The target was the archaeal Coenzyme Q-binding protein COQ10 START domain-containing protein.

Target sequence: MPTIERALTIAAPPDRVWSLASDLEREPEFWKGSKAVRTLGVQGPYVEREVTLAFQGRLQRERVLLEPPRRIRHELVEGPMRGSKTVELVPSEGGTEVRVVWDIRLRGLLKLGARMVSRHVGEGTQNALERIRDAAEGRPPSV

Starting binder sequence: DDRADFLAAVFFDLYSFAAADHTGDPDELFERFLDEFAAQFGASEEVREFIRRVYRERRRRARR

Predicted complex (target, then binder):
Amino acid sequence: MPTIERALTIAAPPDRVWSLASDLEREPEFWKGSKAVRTLGVQGPYVEREVTLAFQGRLQRERVLLEPPRRIRHELVEGPMRGSKTVELVPSEGGTEVRVVWDIRLRGLLKLGARMVSRHVGEGTQNALERIRDAAEGRPPSV
Amino acid sequence: DDRADFLAAVFFDLYSFAAADHTGDPDELFERFLDEFAAQFGASEEVREFIRRVYRERRRRARR
Repeated sequence: MPTIERALTIAAPPDRVWSLASDLEREPEFWKGSKAVRTLGVQGPYVEREVTLAFQGRLQRERVLLEPPRRIRHELVEGPMRGSKTVELVPSEGGTEVRVVWDIRLRGLLKLGARMVSRHVGEGTQNALERIRDAAEGRPPSV
Repeated sequence: DDRADFLAAVFFDLYSFAAADHTGDPDELFERFLDEFAAQFGASEEVREFIRRVYRERRRRARR
């Protein structure tokens, strides 16, 4: 499955964007593929958690490494996806560039539709970045 | 038919993943996704109509 990558420049300071992007409890507000999140604990530098996916309520286990001030790495360890999702903030003249890279493999029936899943993960990532942008720039949520 | 049931199961797994992030007309998303699915998997008109019947039934139950 090819790497999935999206980026967006947000007209807000990097610390403002970081406070939104790194707030793991608010993930369902921005990432609609995540219906709910539950922190299981902290293991060294990792936040261990369970994500209830909007995808039929299936559970995704992940470890999240917060690398302040600019990088968040999700290790997808058990569930329909395995691999990683990385969110990186790069200060820029226009504010903050946010880059998201998914490097994942699918399990079960999803493997049969990898191209379709890849496309929709990309679209979902674009939408999440736009929601984070709207919040960071002070616009009310549209949904 | 086992093949139609299998393709429908694959379709609805993939569709539910896409639908979670959709804010527009759900029927419009469904039809667009079905067209994409049929192109990718070679789904016959018979399989397409089977998937539509299941979708309509699920939509009806969701409304009550």

All structures and binding changes described here were predicted by computer, and none was measured at the bench.

## Candidate 1: L14M+F41Y

In the L14M+F41Y variant, predicted recognition of the target was poorer. Neither it nor the starting binder could be placed reliably on the target, so there were no contacts to explain the difference. The starting sequence remained the reference, the design on which the next mutations were made.

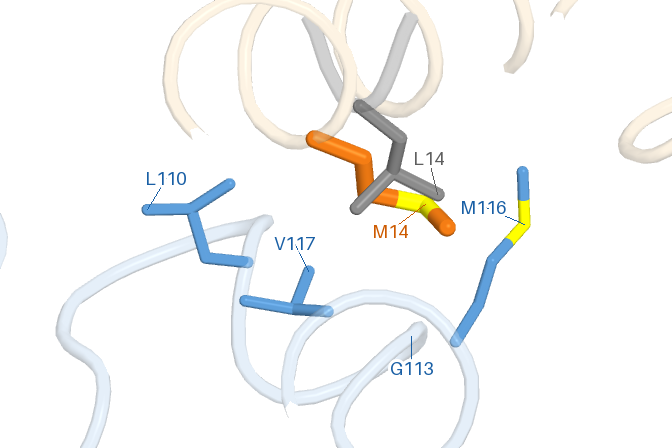
L14M near target Leu110, Gly113, Met116 and Val117, with the old side chain gray, the new one orange and target residues blue. Here and below, any dashes link polar atoms that lie close in one sampled model; a bond that most other predictions lack is treated as absent in the text.

## Candidate 2: D13T

Computationally, the binder carrying D13T bound far more favorably than the reference. A defined complex emerged, with Thr13, in the binder's first helix, resting against target Phe55, Leu109 and Leu110. A carboxylate is costly to bury among such residues, which probably explains the advantage of the small, neutral threonine. This became the reference.

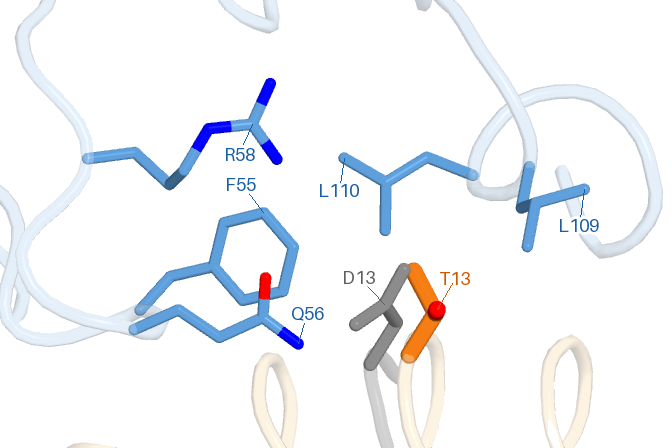
D13T beside target Phe55, Leu109 and Leu110.

## Candidate 3: A18Q+D21I

The A18Q+D21I variant was predicted to bind much less avidly and was dropped. In the reference's first helix, Ala18 had touched target His120, while Asp21 had hydrogen-bonded to that histidine and lain against target Lys32. The variant had no convincing binding mode. Glutamine may have crowded position 18, but the two mutations could not be judged separately.

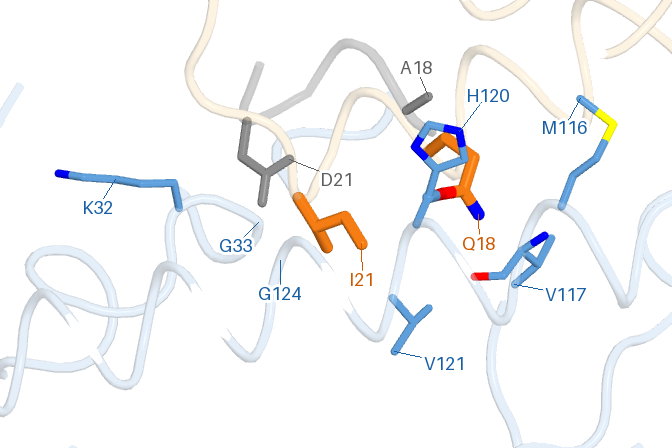
A18Q+D21I near target Lys32, Gly33 and His120.

## Candidate 4: Q40W

With Q40W, modelled recognition was poorer, and the reference stood. Gln40, in the binder's second helix, had lain against target Met116, whereas the tryptophan leaned on Arg115. The large ring apparently gained too little there to offset leaving the methionine.

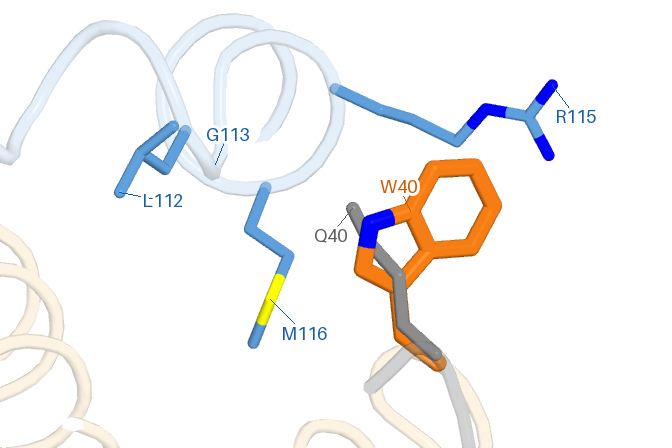
Q40W beside target Arg115 and Met116.

## Candidate 5: S16D

The binder carrying S16D compared favorably with the reference in the calculations and replaced it. Ser16, in the first helix, had touched only target Phe55. Aspartate kept that contact and also reached Gln56 in the same target loop, forming a hydrogen bond. A carboxylate is a good partner for a glutamine amide, and this added grip plausibly helped.

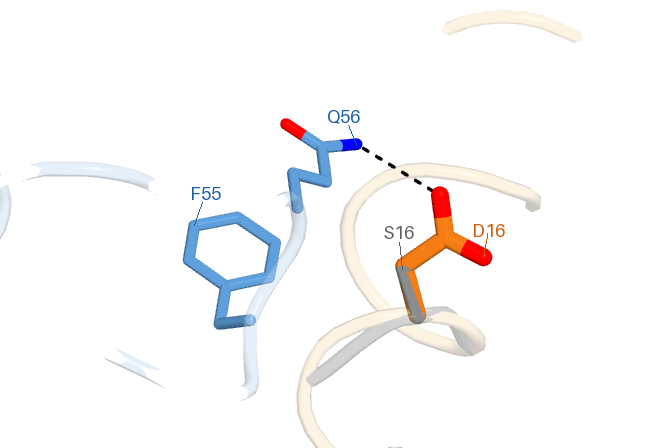
S16D beside target Phe55 and Gln56.

## Candidate 6: F33M

The F33M variant was expected to bind more avidly and became the reference. From the second helix, Phe33 had contacted target Met116, while the methionine reached both Met116 and His120. Binder Leu14 also settled against Met116. A flexible hydrophobic chain seemed to fit this stretch of target helix better than a rigid ring.

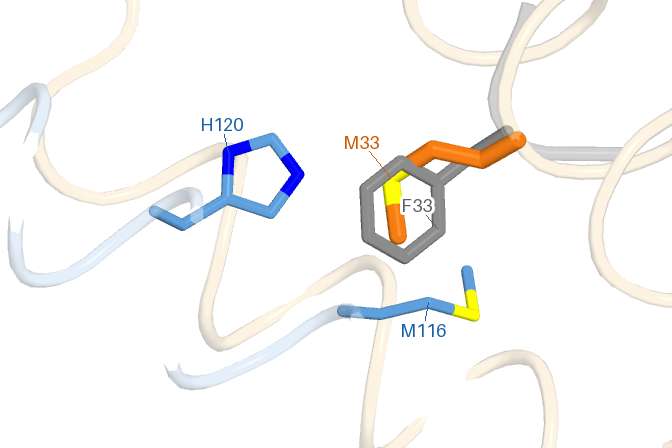
F33M beside target Met116 and His120.

## Candidate 7: L14F

In the L14F variant, predicted recognition was far poorer, so leucine stayed. Leu14, in the first helix, had nestled against target Leu110, Gly113 and Met116. Phenylalanine kept these partners and added Leu112, but binder Met33 lost its hold on Met116. The ring was probably too bulky for the shallow hollow over the glycine and disturbed the neighboring packing.

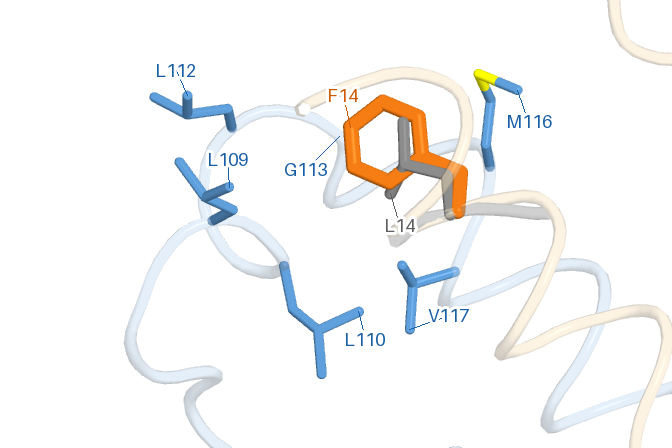
L14F among target Leu110, Leu112, Gly113 and Met116.

## Candidate 8: V10D+A18N

Computationally, the binder carrying V10D+A18N bound much less favorably and was set aside. Binder Val10 had rested on target Leu112, and Ala18 on His120, but the variant could no longer be docked with confidence. A charge facing leucine and a larger polar group in place of alanine were both plausible causes.

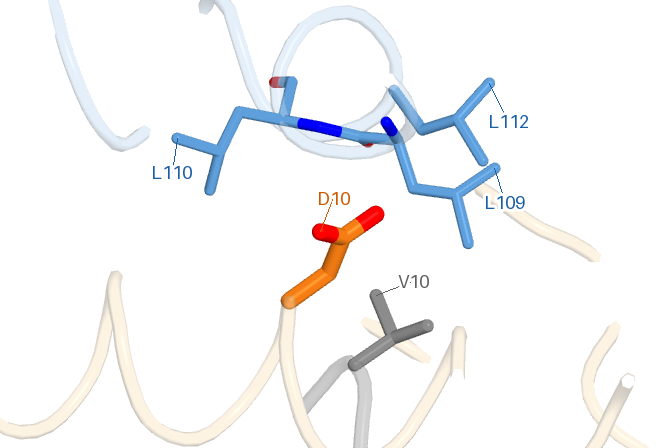
V10D near target Leu109, Leu110 and Leu112.

## Candidate 9: D16N+Q40K

The D16N+Q40K variant was predicted to bind about as well as the reference, which was retained. Asn16 stayed on target Phe55 but lost Gln56, and Lys40, like the glutamine before it, only grazed the target around Leu112 and Arg115. Binder Thr13 slipped off Phe55, while Asp21 traded a salt bridge with target Arg131 for hydrogen bonds to His120 and the Gly33 backbone. These shifts may have balanced out, and the Gln56 bond appeared dispensable in this setting.

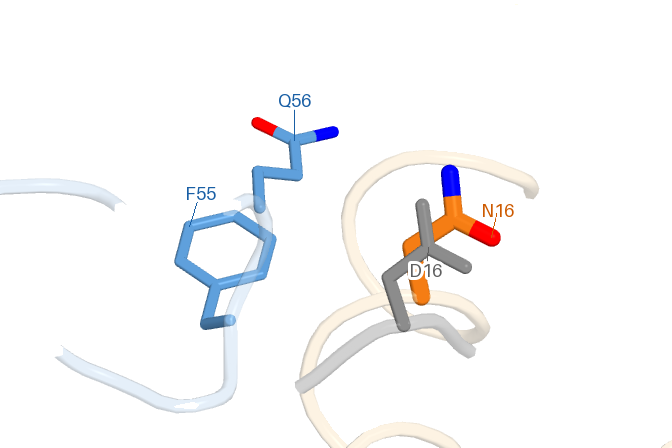
D16N beside target Phe55 and Gln56.

## Candidate 10: F17Y+Q40R

With F17Y+Q40R, modelled recognition was far poorer, and neither mutation was kept. Phe17, in the first helix, had sat among target Phe55, Leu110, Val117, His120 and Val121. Tyrosine lost His120 and brought a hydroxyl into this largely nonpolar pocket. Arg40 pressed against target Arg115, close to Arg119, putting like charges together. Either burial of the hydroxyl or repulsion could have been responsible.

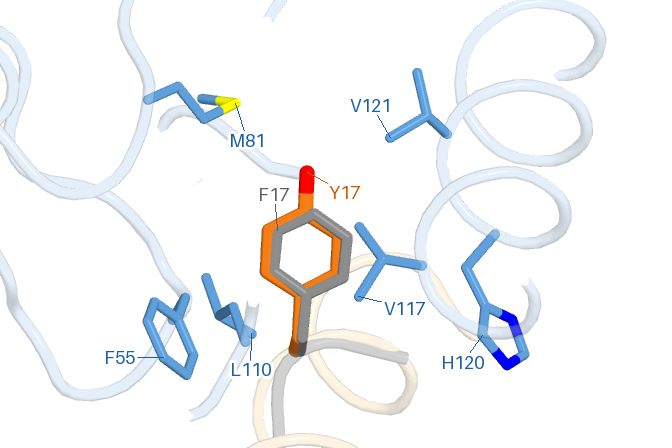
F17Y among target Phe55, Leu110, Val117, His120 and Val121.

## Candidate 11: T13Y+L29I

The binder carrying T13Y+L29I compared very unfavorably in the calculations and was discarded. Tyr13 kept the threonine's partners, added target Gln56 and hydrogen-bonded to Arg58. In the second helix, Ile29 lost the leucine's faint contact with target His120. Binder Arg32 gained a salt bridge to Glu123, but Asp16 came away from Gln56 and Asp21 from Arg131. The tyrosine may have displaced its neighbors, although the contacts did not clearly account for so large a loss.

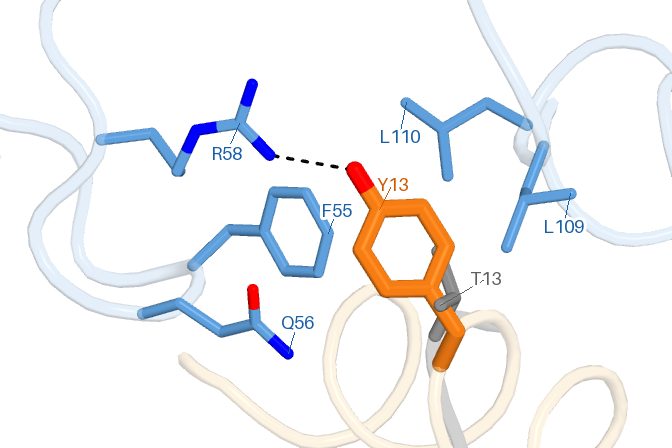
T13Y among target Phe55, Gln56, Arg58, Leu109 and Leu110.

## Candidate 12: A20P+F41L

The A20P+F41L variant was expected to bind more avidly and took over as the reference. Pro20, late in the first helix, lay against target Ala54 as the alanine had. Leu41 made firm contact with target Leu112, which Phe41 had only brushed. Binder Phe37 now met Met116 and Gln40 met Arg115, although binder Arg32 approached the like-charged Arg119. The second helix seemed to have seated more closely, through either mutation or both.

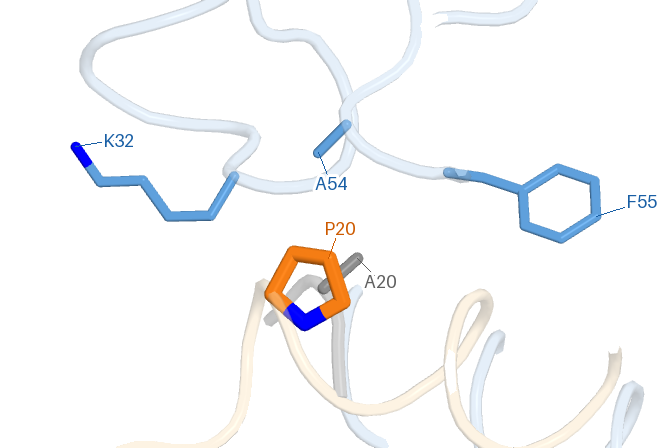
A20P near target Lys32, Ala54 and Phe55.

## Candidate 13: Q40D

In the Q40D variant, predicted recognition was intact but no better, so the reference was unchanged. The glutamine's contact with target Arg115 became a salt bridge. Ion pairs at an interface edge often gain little over solvation, which may have been the case here.

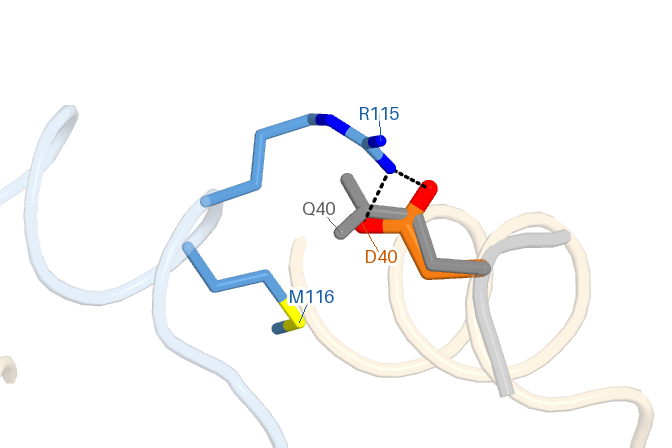
Q40D beside target Arg115 and Met116.

## Candidate 14: T23N

Computationally, the binder carrying T23N bound comparably to the reference, and threonine was retained. In the loop between the binder's helices, Thr23 had skimmed target Arg131, and asparagine skimmed Asn127 instead. Neither seemed engaged enough to matter.

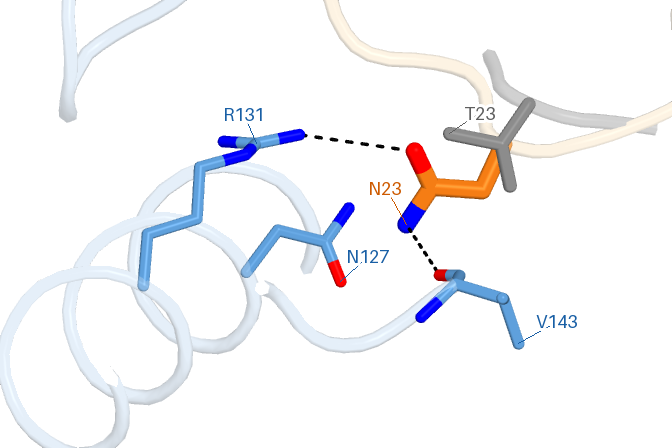
T23N near target Asn127 and Arg131.

## Candidate 15: R32K

The R32K variant was predicted to bind about as well as the reference and was not adopted. Lysine, like arginine, held a positive charge on the second helix near target Arg119, so the electrostatics presumably changed little.

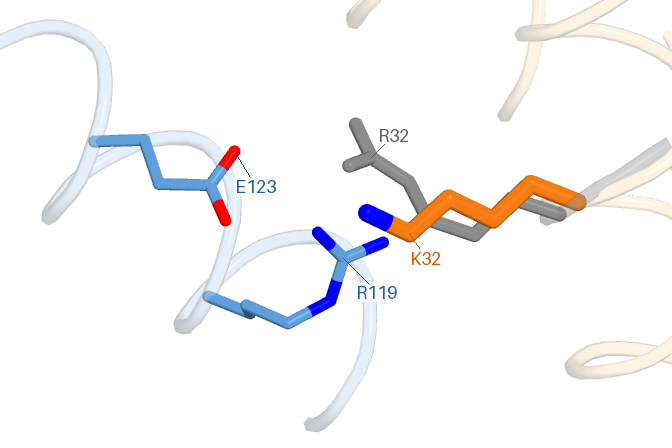
R32K near target Arg119 and Glu123.

## Candidate 16: E36T+F37R

With E36T+F37R, modelled recognition was far poorer, and the reference stood. Binder Glu36 and Phe37 had both covered target Met116, and Glu36 had formed a salt bridge with Arg119. Thr36 made no lasting contact, and Arg37 scarcely reached Met116. Binder Met33 also lost Met116 and His120, although Asp21 moved onto the histidine. Together, the mutations appeared to strip the second helix of both hydrophobic and ionic support.

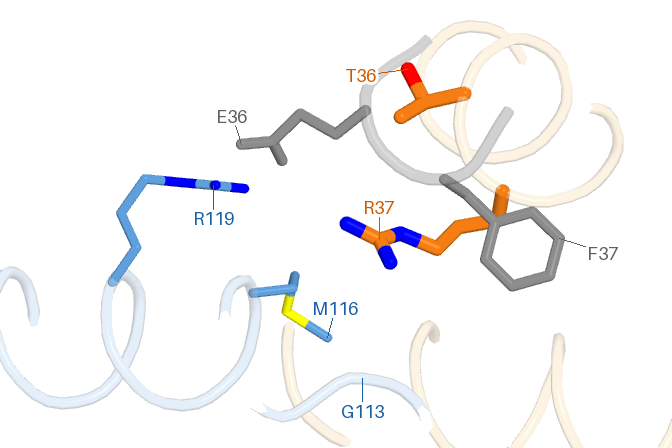
E36T+F37R near target Gly113, Met116 and Arg119.

## Candidate 17: D21F+Q40D

The binder carrying D21F+Q40D compared favorably in the calculations and became the reference. Asp21 had hydrogen-bonded to target Asn127 and paired with Arg131. Phe21 instead spread over target Gly33, His120, Val121 and Gly124, with a backbone hydrogen bond to Asn127. Asp40 formed a salt bridge with Arg119, replacing the glutamine's contact with Arg115. Binder His22 gained a hydrogen bond to His120 and a contact with Glu123, and Glu36 settled against Arg119.

Because Q40D alone had made little difference on the same reference, the gain probably came from Phe21, perhaps helped by Asp40. The two glycines, lacking side chains, likely left room for the ring.

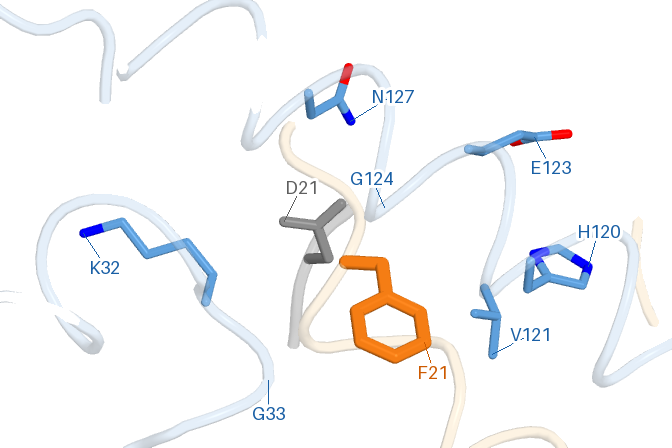
D21F among target Gly33, His120, Val121, Gly124 and Asn127.

## What the target wanted from a binder

The best design was candidate 17, which combined D13T, S16D, A20P, D21F, F33M, Q40D and F41L. It had a confidently modelled interface and was predicted to bind far better than the starting sequence.

Final binder sequence: DDRADFLAAVFFTLYDFAAPFHTGDPDELFERMLDEFAADLGASEEVREFIRRVYRERRRRARR

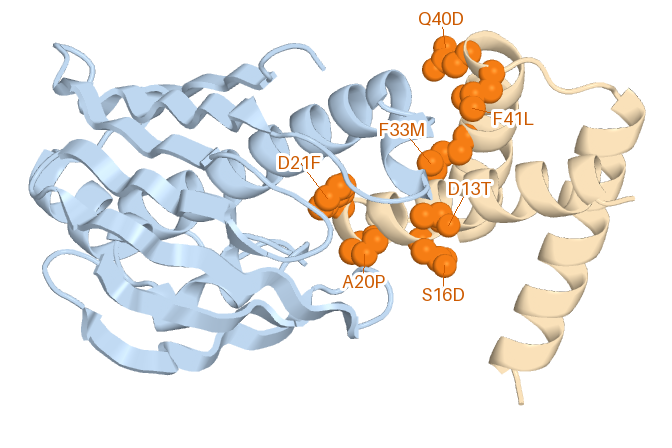
The final complex, with the target pale blue, the binder pale orange and side chains that differ from the start as orange spheres.

The predictions favored a closely fitted, largely nonpolar face on the binder's first helix. Phe6 and Val10 covered target Leu112, a small neutral residue at 13 met Phe55, Leu109 and Leu110, and leucine at 14 fitted over Gly113. Phe17 filled the pocket by Val117 and Val121, Ala18 lay against His120, and an aromatic ring at 21 covered Gly33 and Gly124.

On the second helix, they favored hydrophobic side chains around target Met116, with flexible methionine at 33 and phenylalanine at 37. Polar binder residues suited the rim: Asp16 by Gln56, His22 by His120, Arg32 by Glu123, and Glu36 and Asp40 by Arg119. Positions 23 and 32 tolerated conservative swaps.

The clearest things to avoid were aspartate at 13, an aromatic ring at 14 and tryptophan at 40. Less certainly, since they were tested only in pairs, the predictions also disfavored charge at 10 or 37, tyrosine at 13 or 17, larger polar residues at 18, loss of the acid at 36 and arginine at 40.